# Changes to a minibinder against a methyltransferase DNA-binding domain protein

The target was a methylated-DNA-[protein]-cysteine S-methyltransferase DNA binding domain-containing protein from Actinomycetota.

Target sequence: MKRAPTSSVGLAVRAGRRTGPTPYARAVLDVVDRIPPGRVLTYGDVAELMGRGSPRTVGAVLSEHGREVPWQRVVQASGRPAEPYLREALVLLVEEGCPVQGERVDLAAARWDGQDSTGGR

Starting binder: SFIFVDEEEGVKIVIDLDENGKITIESSKSSNYEIDAFSEDGKAHVNIAKKDGKLTKEFVDKILDKAEKVEGAEVVLYEDGNMLEIVAKRLPQ

A model of the two together, with the target as the first chain:
Amino acid sequence: MKRAPTSSVGLAVRAGRRTGPTPYARAVLDVVDRIPPGRVLTYGDVAELMGRGSPRTVGAVLSEHGREVPWQRVVQASGRPAEPYLREALVLLVEEGCPVQGERVDLAAARWDGQDSTGGR
Amino acid sequence: SFIFVDEEEGVKIVIDLDENGKITIESSKSSNYEIDAFSEDGKAHVNIAKKDGKLTKEFVDKILDKAEKVEGAEVVLYEDGNMLEIVAKRLPQ
């Protein structure tokens, strides 16, 4: 006996394929776009703020789409911007007033806490 | 359930979407891919990033072929260079 007379039809199937930024990529880019000038996050900080993902997949997103957001504000755990754009990132960070020592951001001074403050900084 | 196994690429992905809204995701370690999985807002998400190079059309097509066979679900593939995200949700009965 069918489970329900009106529901004897098989379950629906829907599949699709889209090109362009993935939903994860959009979430990463949205976080990075929120980082105030003069502040930074590490790749791990971005994943932690989102509550999902990993430093490596955050890096993959920025490799593909980083030019759309303030990509220079995302640095390695040491505070060093990633290659191959280290020098460009440092120039941009210094212009933004980010505390830089050598090739590293001073994370103690510059790390963003993830909170949107009224008026920004 | 969405089930994808590619032994040549070392990828196994299983997404189970039960009728009560429970989502279970299982994914393999891979030498060629970084794979992250999570659920959010009633959807399963699997991110696949190729460690070196870009995703091949053949790899993505194999995944799409499996996605088209998942009854009671919507499965959407987002392809972007070296990244693929599988987003799956249960369709209403």
């Amino acid at each position: 006996m069918k489970r329900a007379p009106t529901s004897s039809v098989g379950l629906a199937v829907r599949a699709g394929r889209r090109t362009g930024p993935t939903p994860y990529a959009r979430a990463v880019l949205d976080v990075v776009d929120r980082i105030p000038p003069g502040r930074v996050l590490t790749y791990g900080d971005v994943a932690e703020l989102m509550g999902r993902g990993s430093p490596r997949t955050v890096g993959a997103v920025l490799s593909e789409h980083g030019r759309e957001v303030p990509w220079q504000r995302v640095v390695q755990a040491s505070g060093r911007p990633a290659e191959p754009y280290l020098r460009e990132a440092l120039v941009l960070l210094v212009e933004e007033g980010c505390p830089v020592q050598g090739e590293r951001v001073d994370l103690a001074a510059a790390r963003w806490d993830g909170q949107d403050s009224t008026g920004g900084r | 359930s969405f089930i994808f196994v590619d032994e040549e690429e070392g990828v196994k992905i299983v997404i189970d979407l039960d009728e009560n809204g429970k989502i279970t995701i299982e994914s393999s370690k891979s030498s060629n891919y970084e794979i992250d999985a999570f659920s959010e807002d009633g959807k399963a998400h699997v991110n696949i990033a190729k460690k070196d190079g870009k995703l091949t059309k053949e790899f993505v097509d194999k995944i799409l072929d499996k996605a088209e066979k998942v009854e009671g679900a919507e499965v959407v593939l987002y392809e972007d260079g070296n990244m693929l995200e599988i987003v799956a949700k249960r369709l209403p009965q």

Every structure and binding outcome here was predicted by computation, and none was measured.

## Candidate 1: N82→T

N82→T rendered the binder far less sticky in prediction. The loop asparagine had only grazed target A60 and E64, yet with threonine the complex could not be modelled reliably. Such faint contacts did not explain the loss, so asparagine may have mattered for the loop's shape. The starting binder remained the incumbent.

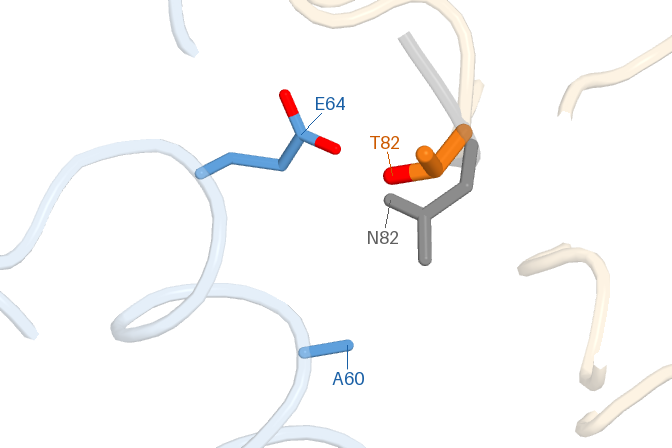
N82→T overlaid on the earlier pose near target A60 and E64, with the old side chain gray, the new one orange and target residues blue. The close-ups each come from a single predicted structure, whose polar contacts are dashed; some don't hold up in repeat predictions, and the text doesn't count them.

## Candidate 2: E34→D

E34→D yielded a tighter predicted binder. In strand 4, glutamate had touched target R56 and T57 and formed a salt bridge with R56. Aspartate gave up T57 but kept the bridge, perhaps holding it at less cost with its shorter, less flexible side chain. This became the incumbent.

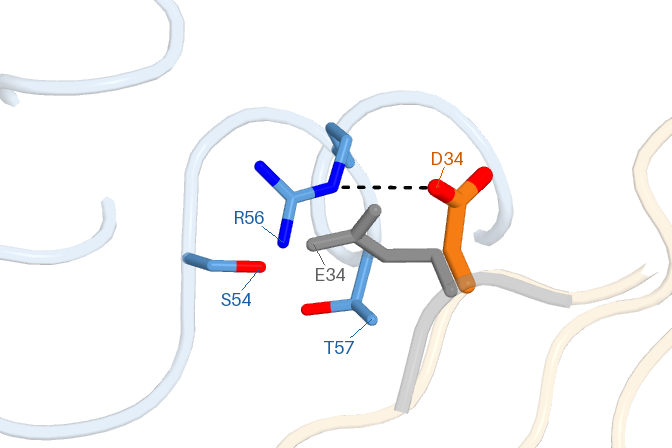
E34→D with target S54, R56 and T57.

## Candidate 3: V14→I, N47→H, E68→K and M83→D

Predicted affinity rose with V14→I, N47→H, E68→K and M83→D. In strand 7, D83 traded methionine's nonpolar contact with target A60 and V61 for a hydrogen bond to T22. In strand 5, H47 kept target Y24 and added T57. Binder position 14 stayed out of contact, and helix position 68 still rested against target A15.

Nearby, binder D34 shifted toward target T57, binder K51 met target R56, and binder D36 let go of target G53 and S54. No single change could be credited, and all four passed into the new incumbent.

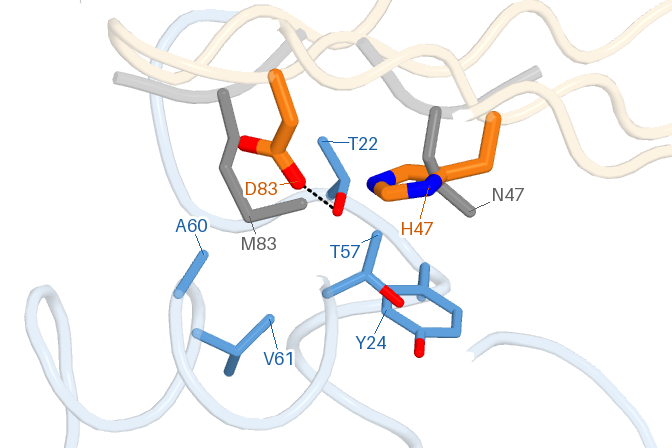
M83→D and N47→H with target T22, Y24, T57, A60 and V61.

## Candidate 4: E74→A

E74→A seemed highly unfavorable to predicted binding. E74 sat in strand 6, which paired backbone to backbone with the target, and it lay against target R14 in a salt bridge. Alanine could offer neither reach nor charge, and merely brushed target L11 in a different pose. The bridge may have helped align the strands. The change was dropped.

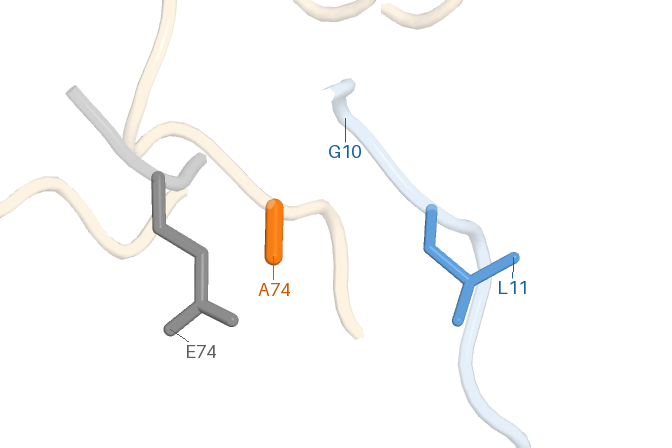
E74→A near target G10 and L11, with the old binder overlaid on the new pose.

## Candidate 5: K51→E

Compared with the incumbent, K51→E produced much looser predicted binding. The loop lysine had lain against target R56 despite their like charges. Glutamate kept that contact and added a salt bridge and a backbone hydrogen bond. These apparent gains left the outcome unexplained, and K51 stayed.

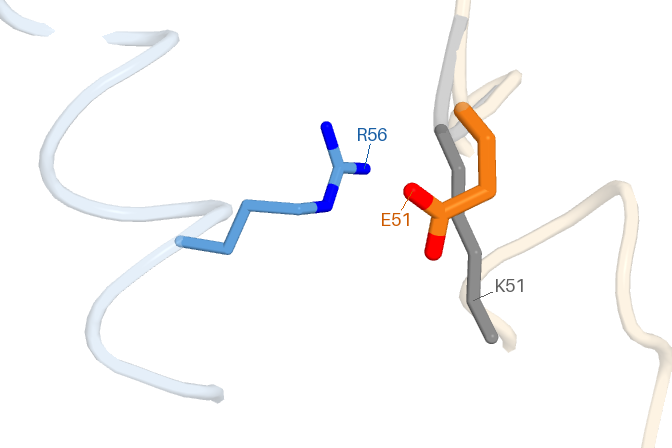
K51→E with target R56.

## Candidate 6: H47→K, V60→W, E74→M and L77→Y

H47→K, V60→W, E74→M and L77→Y left the modelled binder far less sticky, with no dependable pose. Methionine removed the charge that had paired with target R14, while lysine replaced the ring beside target Y24 and T57. Bulky aromatics arrived at helix position 60, near target R17, and at position 77 in the pairing strand. Any could have contributed, and none was kept.

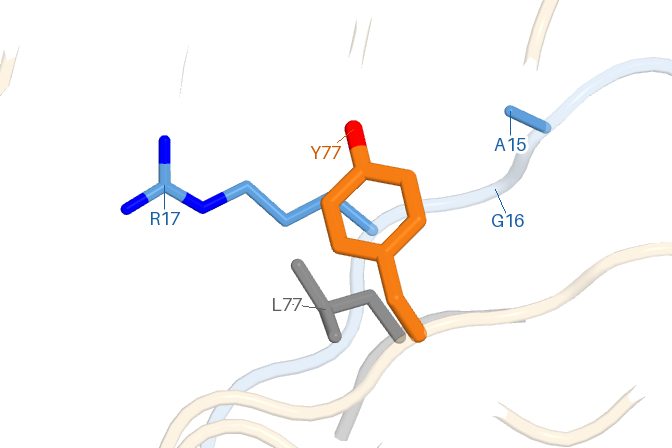
L77→Y with target A15, G16 and R17.

## Candidate 7: E74→Y

Applied to the incumbent, E74→Y yielded a much looser predicted binder. Tyrosine spread across target V13, R14 and A15 but could not form the salt bridge. Binder E71 also lost target L11 and V13, and binder G72 lost its backbone bond to target A12. Broader contact apparently could not replace the charge, so E74 stayed.

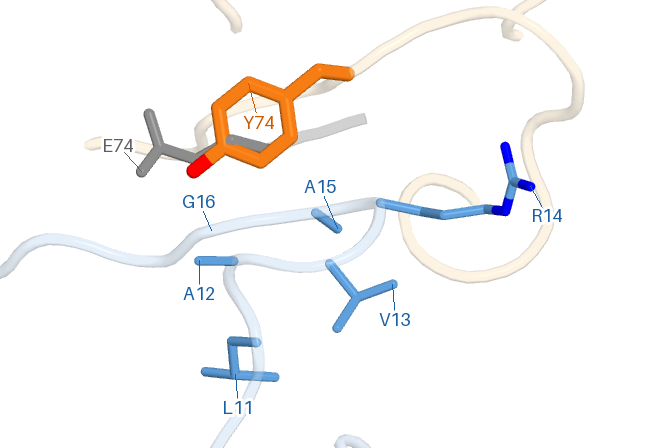
E74→Y with the target stretch from L11 to G16.

## Candidate 8: D34→E, E40→D, H47→M and E85→R

Predicted affinity fell steeply with D34→E, E40→D, H47→M and E85→R, and no trustworthy complex emerged. In strand 7, E85 had nestled against target T22 and P23 and hydrogen-bonded to the Y24 backbone, an acceptor role that arginine would fill poorly. The set also undid the earlier gain at position 34 and removed the histidine beside target Y24, while E40 had lacked a lasting contact. The cause was not isolated, and the incumbent stood.

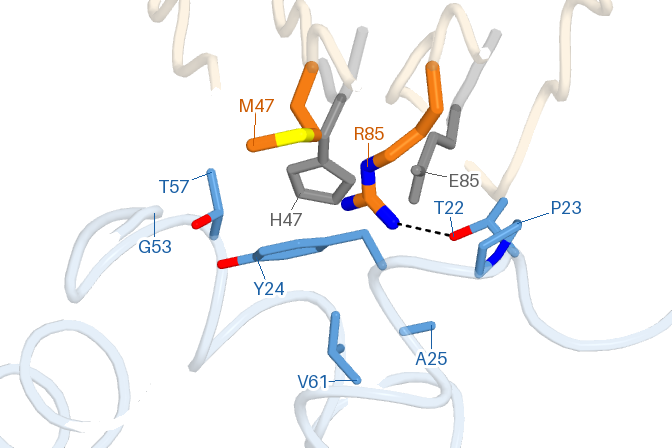
E85→R and H47→M with target residues including T22, P23, Y24 and T57.

## Candidate 9: D36→E, E74→L, D80→E and E85→D

Together, D36→E, E74→L, D80→E and E85→D appeared very unfavorable to predicted binding, leaving the pose uncertain. Leucine could not bridge to target R14. The other changes kept charge but altered reach, which may have disturbed the hydrogen bonds from binder D80 to target H65 and from binder E85 to the target Y24 backbone. D36 had only skimmed target R52 and G53. All were discarded.

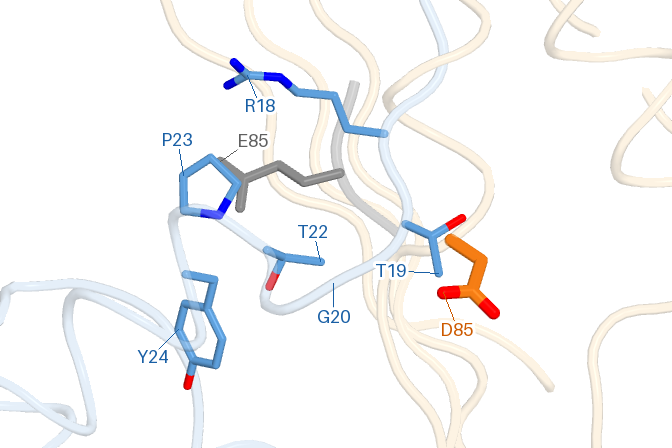
E85→D overlaid on the earlier pose near target T22, P23 and Y24.

## Candidate 10: G21→D, F38→S, V75→A and Q93→R

G21→D, F38→S, V75→A and Q93→R produced looser predicted binding than the incumbent. Serine in strand 4 scarcely reached target R52, where phenylalanine's ring had rested. A75 preserved the backbone bonds to target R14 and G16, and neither D21 nor R93 held a target contact.

Binder D36 and E85 gained salt bridges to target R52, but binder E71 and G72 lost their hold on target L11 to V13. The losses plausibly outweighed the gains, and the set was dropped.

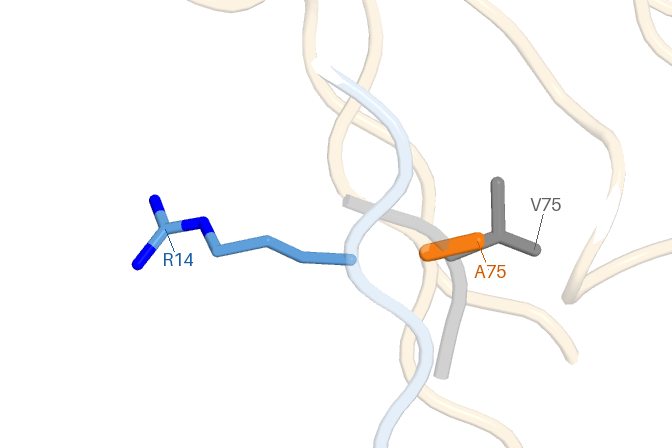
V75→A with target R14.

## Candidate 11: K51→A, N82→Y, V87→A and L91→R

K51→A, N82→Y, V87→A and L91→R made the binder far less sticky in prediction, with no reliable placement. Loop residue L91 had leaned on target A12 and R14, so arginine there risked charge repulsion. K51 and N82 had each proved sensitive alone, while V87 had only grazed target P23. With several possible causes, the set was left behind.

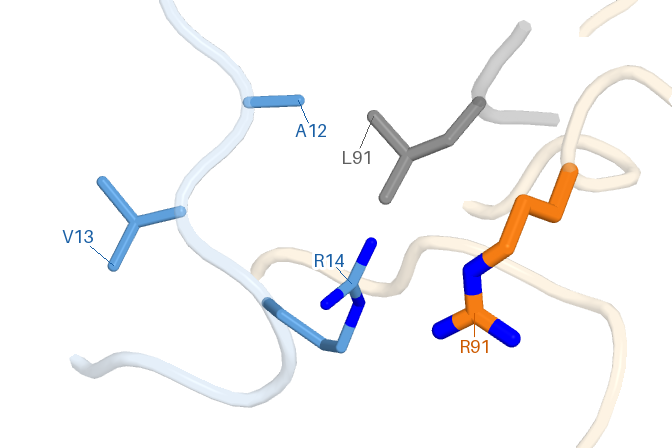
L91→R with target A12, V13 and R14.

## Candidate 12: D36→Q

D36→Q yielded a binder predicted to be about equivalent to the incumbent. In strand 4, aspartate had hardly met target R52 and G53. The longer, neutral glutamine reached target Y24 and hydrogen-bonded to the G53 backbone, but these contacts brought no clear benefit. D36 was retained.

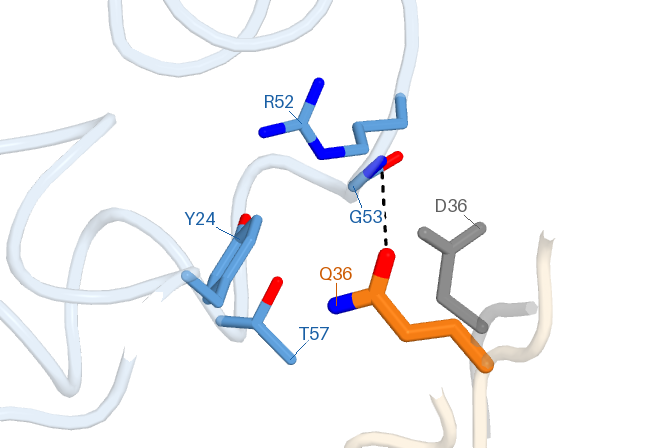
D36→Q with target Y24, R52, G53 and T57.

## Candidate 13: K54→E, E71→D, V76→S and E79→R

Predicted affinity dropped sharply with K54→E, E71→D, V76→S and E79→R, and the pose was unresolved. E79 in strand 6 had formed a salt bridge with target R17, which arginine would be expected to repel. Positions 71 and 76 lost side-chain bulk that had met target L11 and V13, and R18, respectively. K54 had made no lasting contact. The effects could not be separated, and the incumbent held.

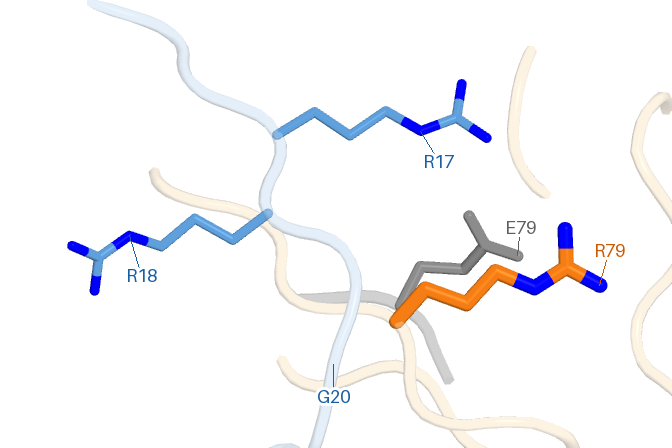
E79→R overlaid on the earlier pose near target R17, R18 and G20.

## Candidate 14: N82→K

N82→K seemed unfavorable to predicted binding. Asparagine had just brushed target A60, and lysine found no steady partner. As with threonine, the contacts explained little, again suggesting a role for asparagine in shaping the loop. N82 stayed.

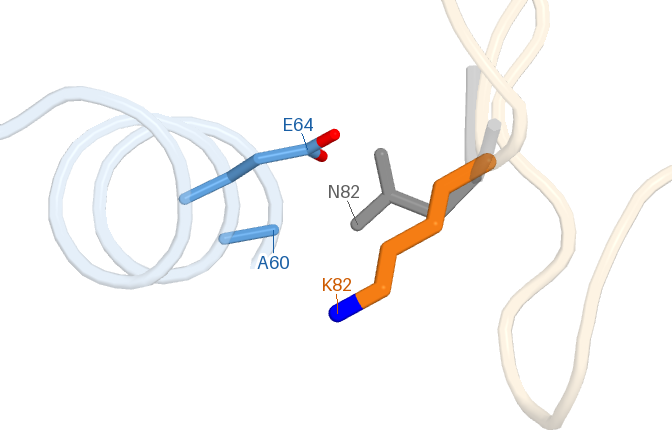
N82→K with target A60 and E64.

## Candidate 15: A49→M

Set against the incumbent, A49→M produced tighter predicted binding. Alanine in strand 5 had scarcely reached target T57, whereas methionine settled against both T57 and A60. Its flexible, nonpolar chain probably filled a gap against that helix. Binder D83 also gained closer contact with target T22, and binder E85 formed a salt bridge with target R52. This became the incumbent.

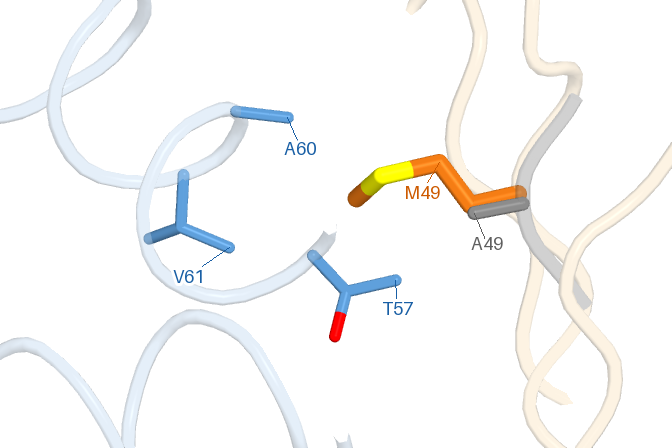
A49→M with target T57, A60 and V61.

## Candidate 16: L77→W

L77→W rendered the modelled binder less sticky. Tryptophan kept leucine's backbone bonds to target G16 and R18 and added contact with A15, G16 and R17. However, binder K68 lost target A15, and binder E71 lost target L11 and V13. The large ring may have displaced its neighbors, and it was not kept.

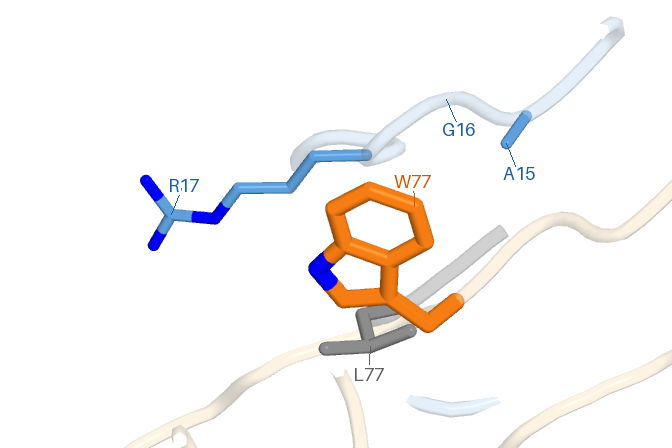
L77→W with target A15, G16 and R17.

## Candidate 17: E74→D

E74→D yielded a looser predicted binder. Aspartate still touched target R14 but lost the salt bridge, although binder E85 gained contact with target Y24. Together with the alanine and tyrosine results, this suggested that the position needed glutamate's length as well as its charge. E74 remained.

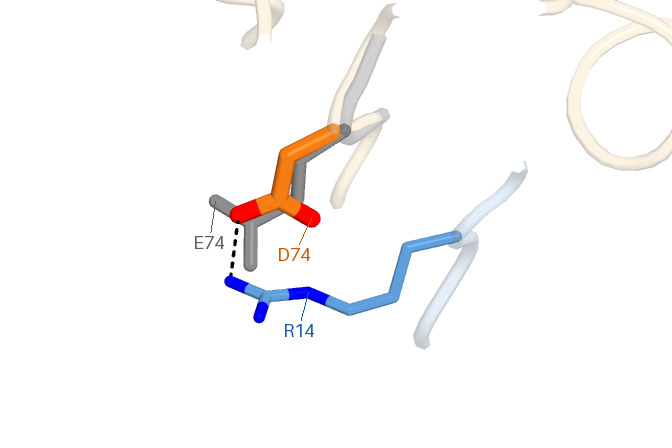
E74→D with target R14.

## Candidate 18: D83→S

Predicted affinity fell far with D83→S, and the complex could not be placed with confidence. Aspartate had lain against target T22 and hydrogen-bonded to it. The shorter serine may have missed that bond without restoring the nonpolar contact methionine once supplied. D83 stayed.

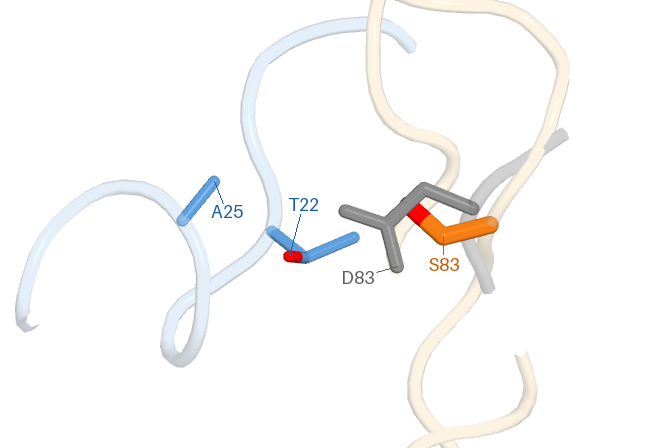
D83→S overlaid on the earlier pose near target T22 and A25.

## Candidate 19: K68→W

K68→W seemed inconsequential for predicted binding. Lysine in the binder's helix had touched target A15, and tryptophan extended this to K2, R3, A4 and R14. Binder D36 gained a hydrogen bond to the target G53 backbone, while binder E85 lost its bridge to target R52. Contact with the possibly mobile target N-terminus may have been worth little. K68 was retained.

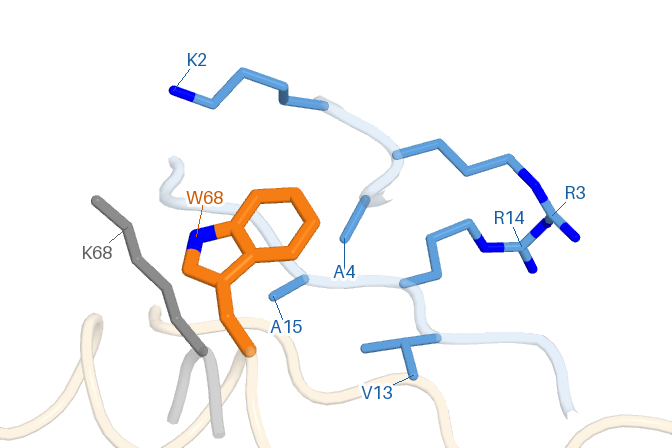
K68→W with target K2, R3, A4, V13, R14 and A15.

## The final design and what the target favors

Candidate 15 was the best overall, carrying V14→I, E34→D, N47→H, A49→M, E68→K and M83→D. Its interface was modelled with confidence, and its predicted binding was far better than the starting binder's.

Final binder: SFIFVDEEEGVKIIIDLDENGKITIESSKSSNYDIDAFSEDGKAHVHIMKKDGKLTKEFVDKILDKAKKVEGAEVVLYEDGNDLEIVAKRLPQ

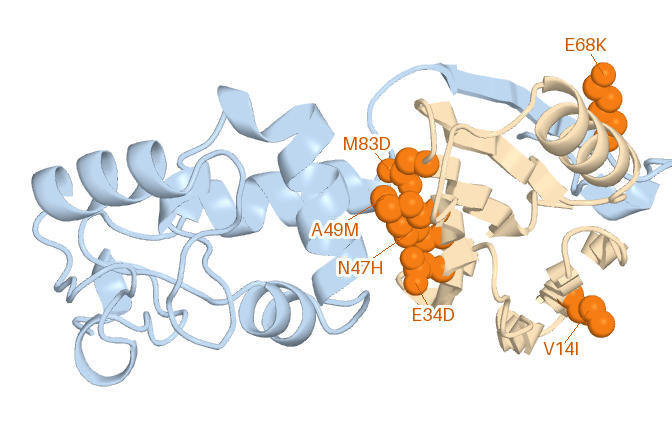
The final complex, with the target pale blue, the binder pale orange and side chains that differ from the start as orange spheres.

The predictions favored a binder whose residues 72 to 79 paired with the target backbone from A12 to G20, with acidic side chains facing the arginines. The evidence was clearest for glutamate at binder position 74, opposite target R14. Binder E79 bridged to target R17, though it was never changed alone.

Against the target's helices, the predictions favored a short acid at binder position 34 for target R56, and methionine at 49 for target T57 and A60. Aspartate at 83 suited target T22 far better than serine did. Binder F38, H47, D80, E85 and L91 also carried contacts, but their individual worth was not isolated.

The predictions argued against replacing binder E74 or N82, reversing the charge of K51, or putting tryptophan at 77. Extra contacts at 36 and 68 gave no clear return, and every candidate that pulled binder E71 away from target L11 and V13 was predicted to bind less well.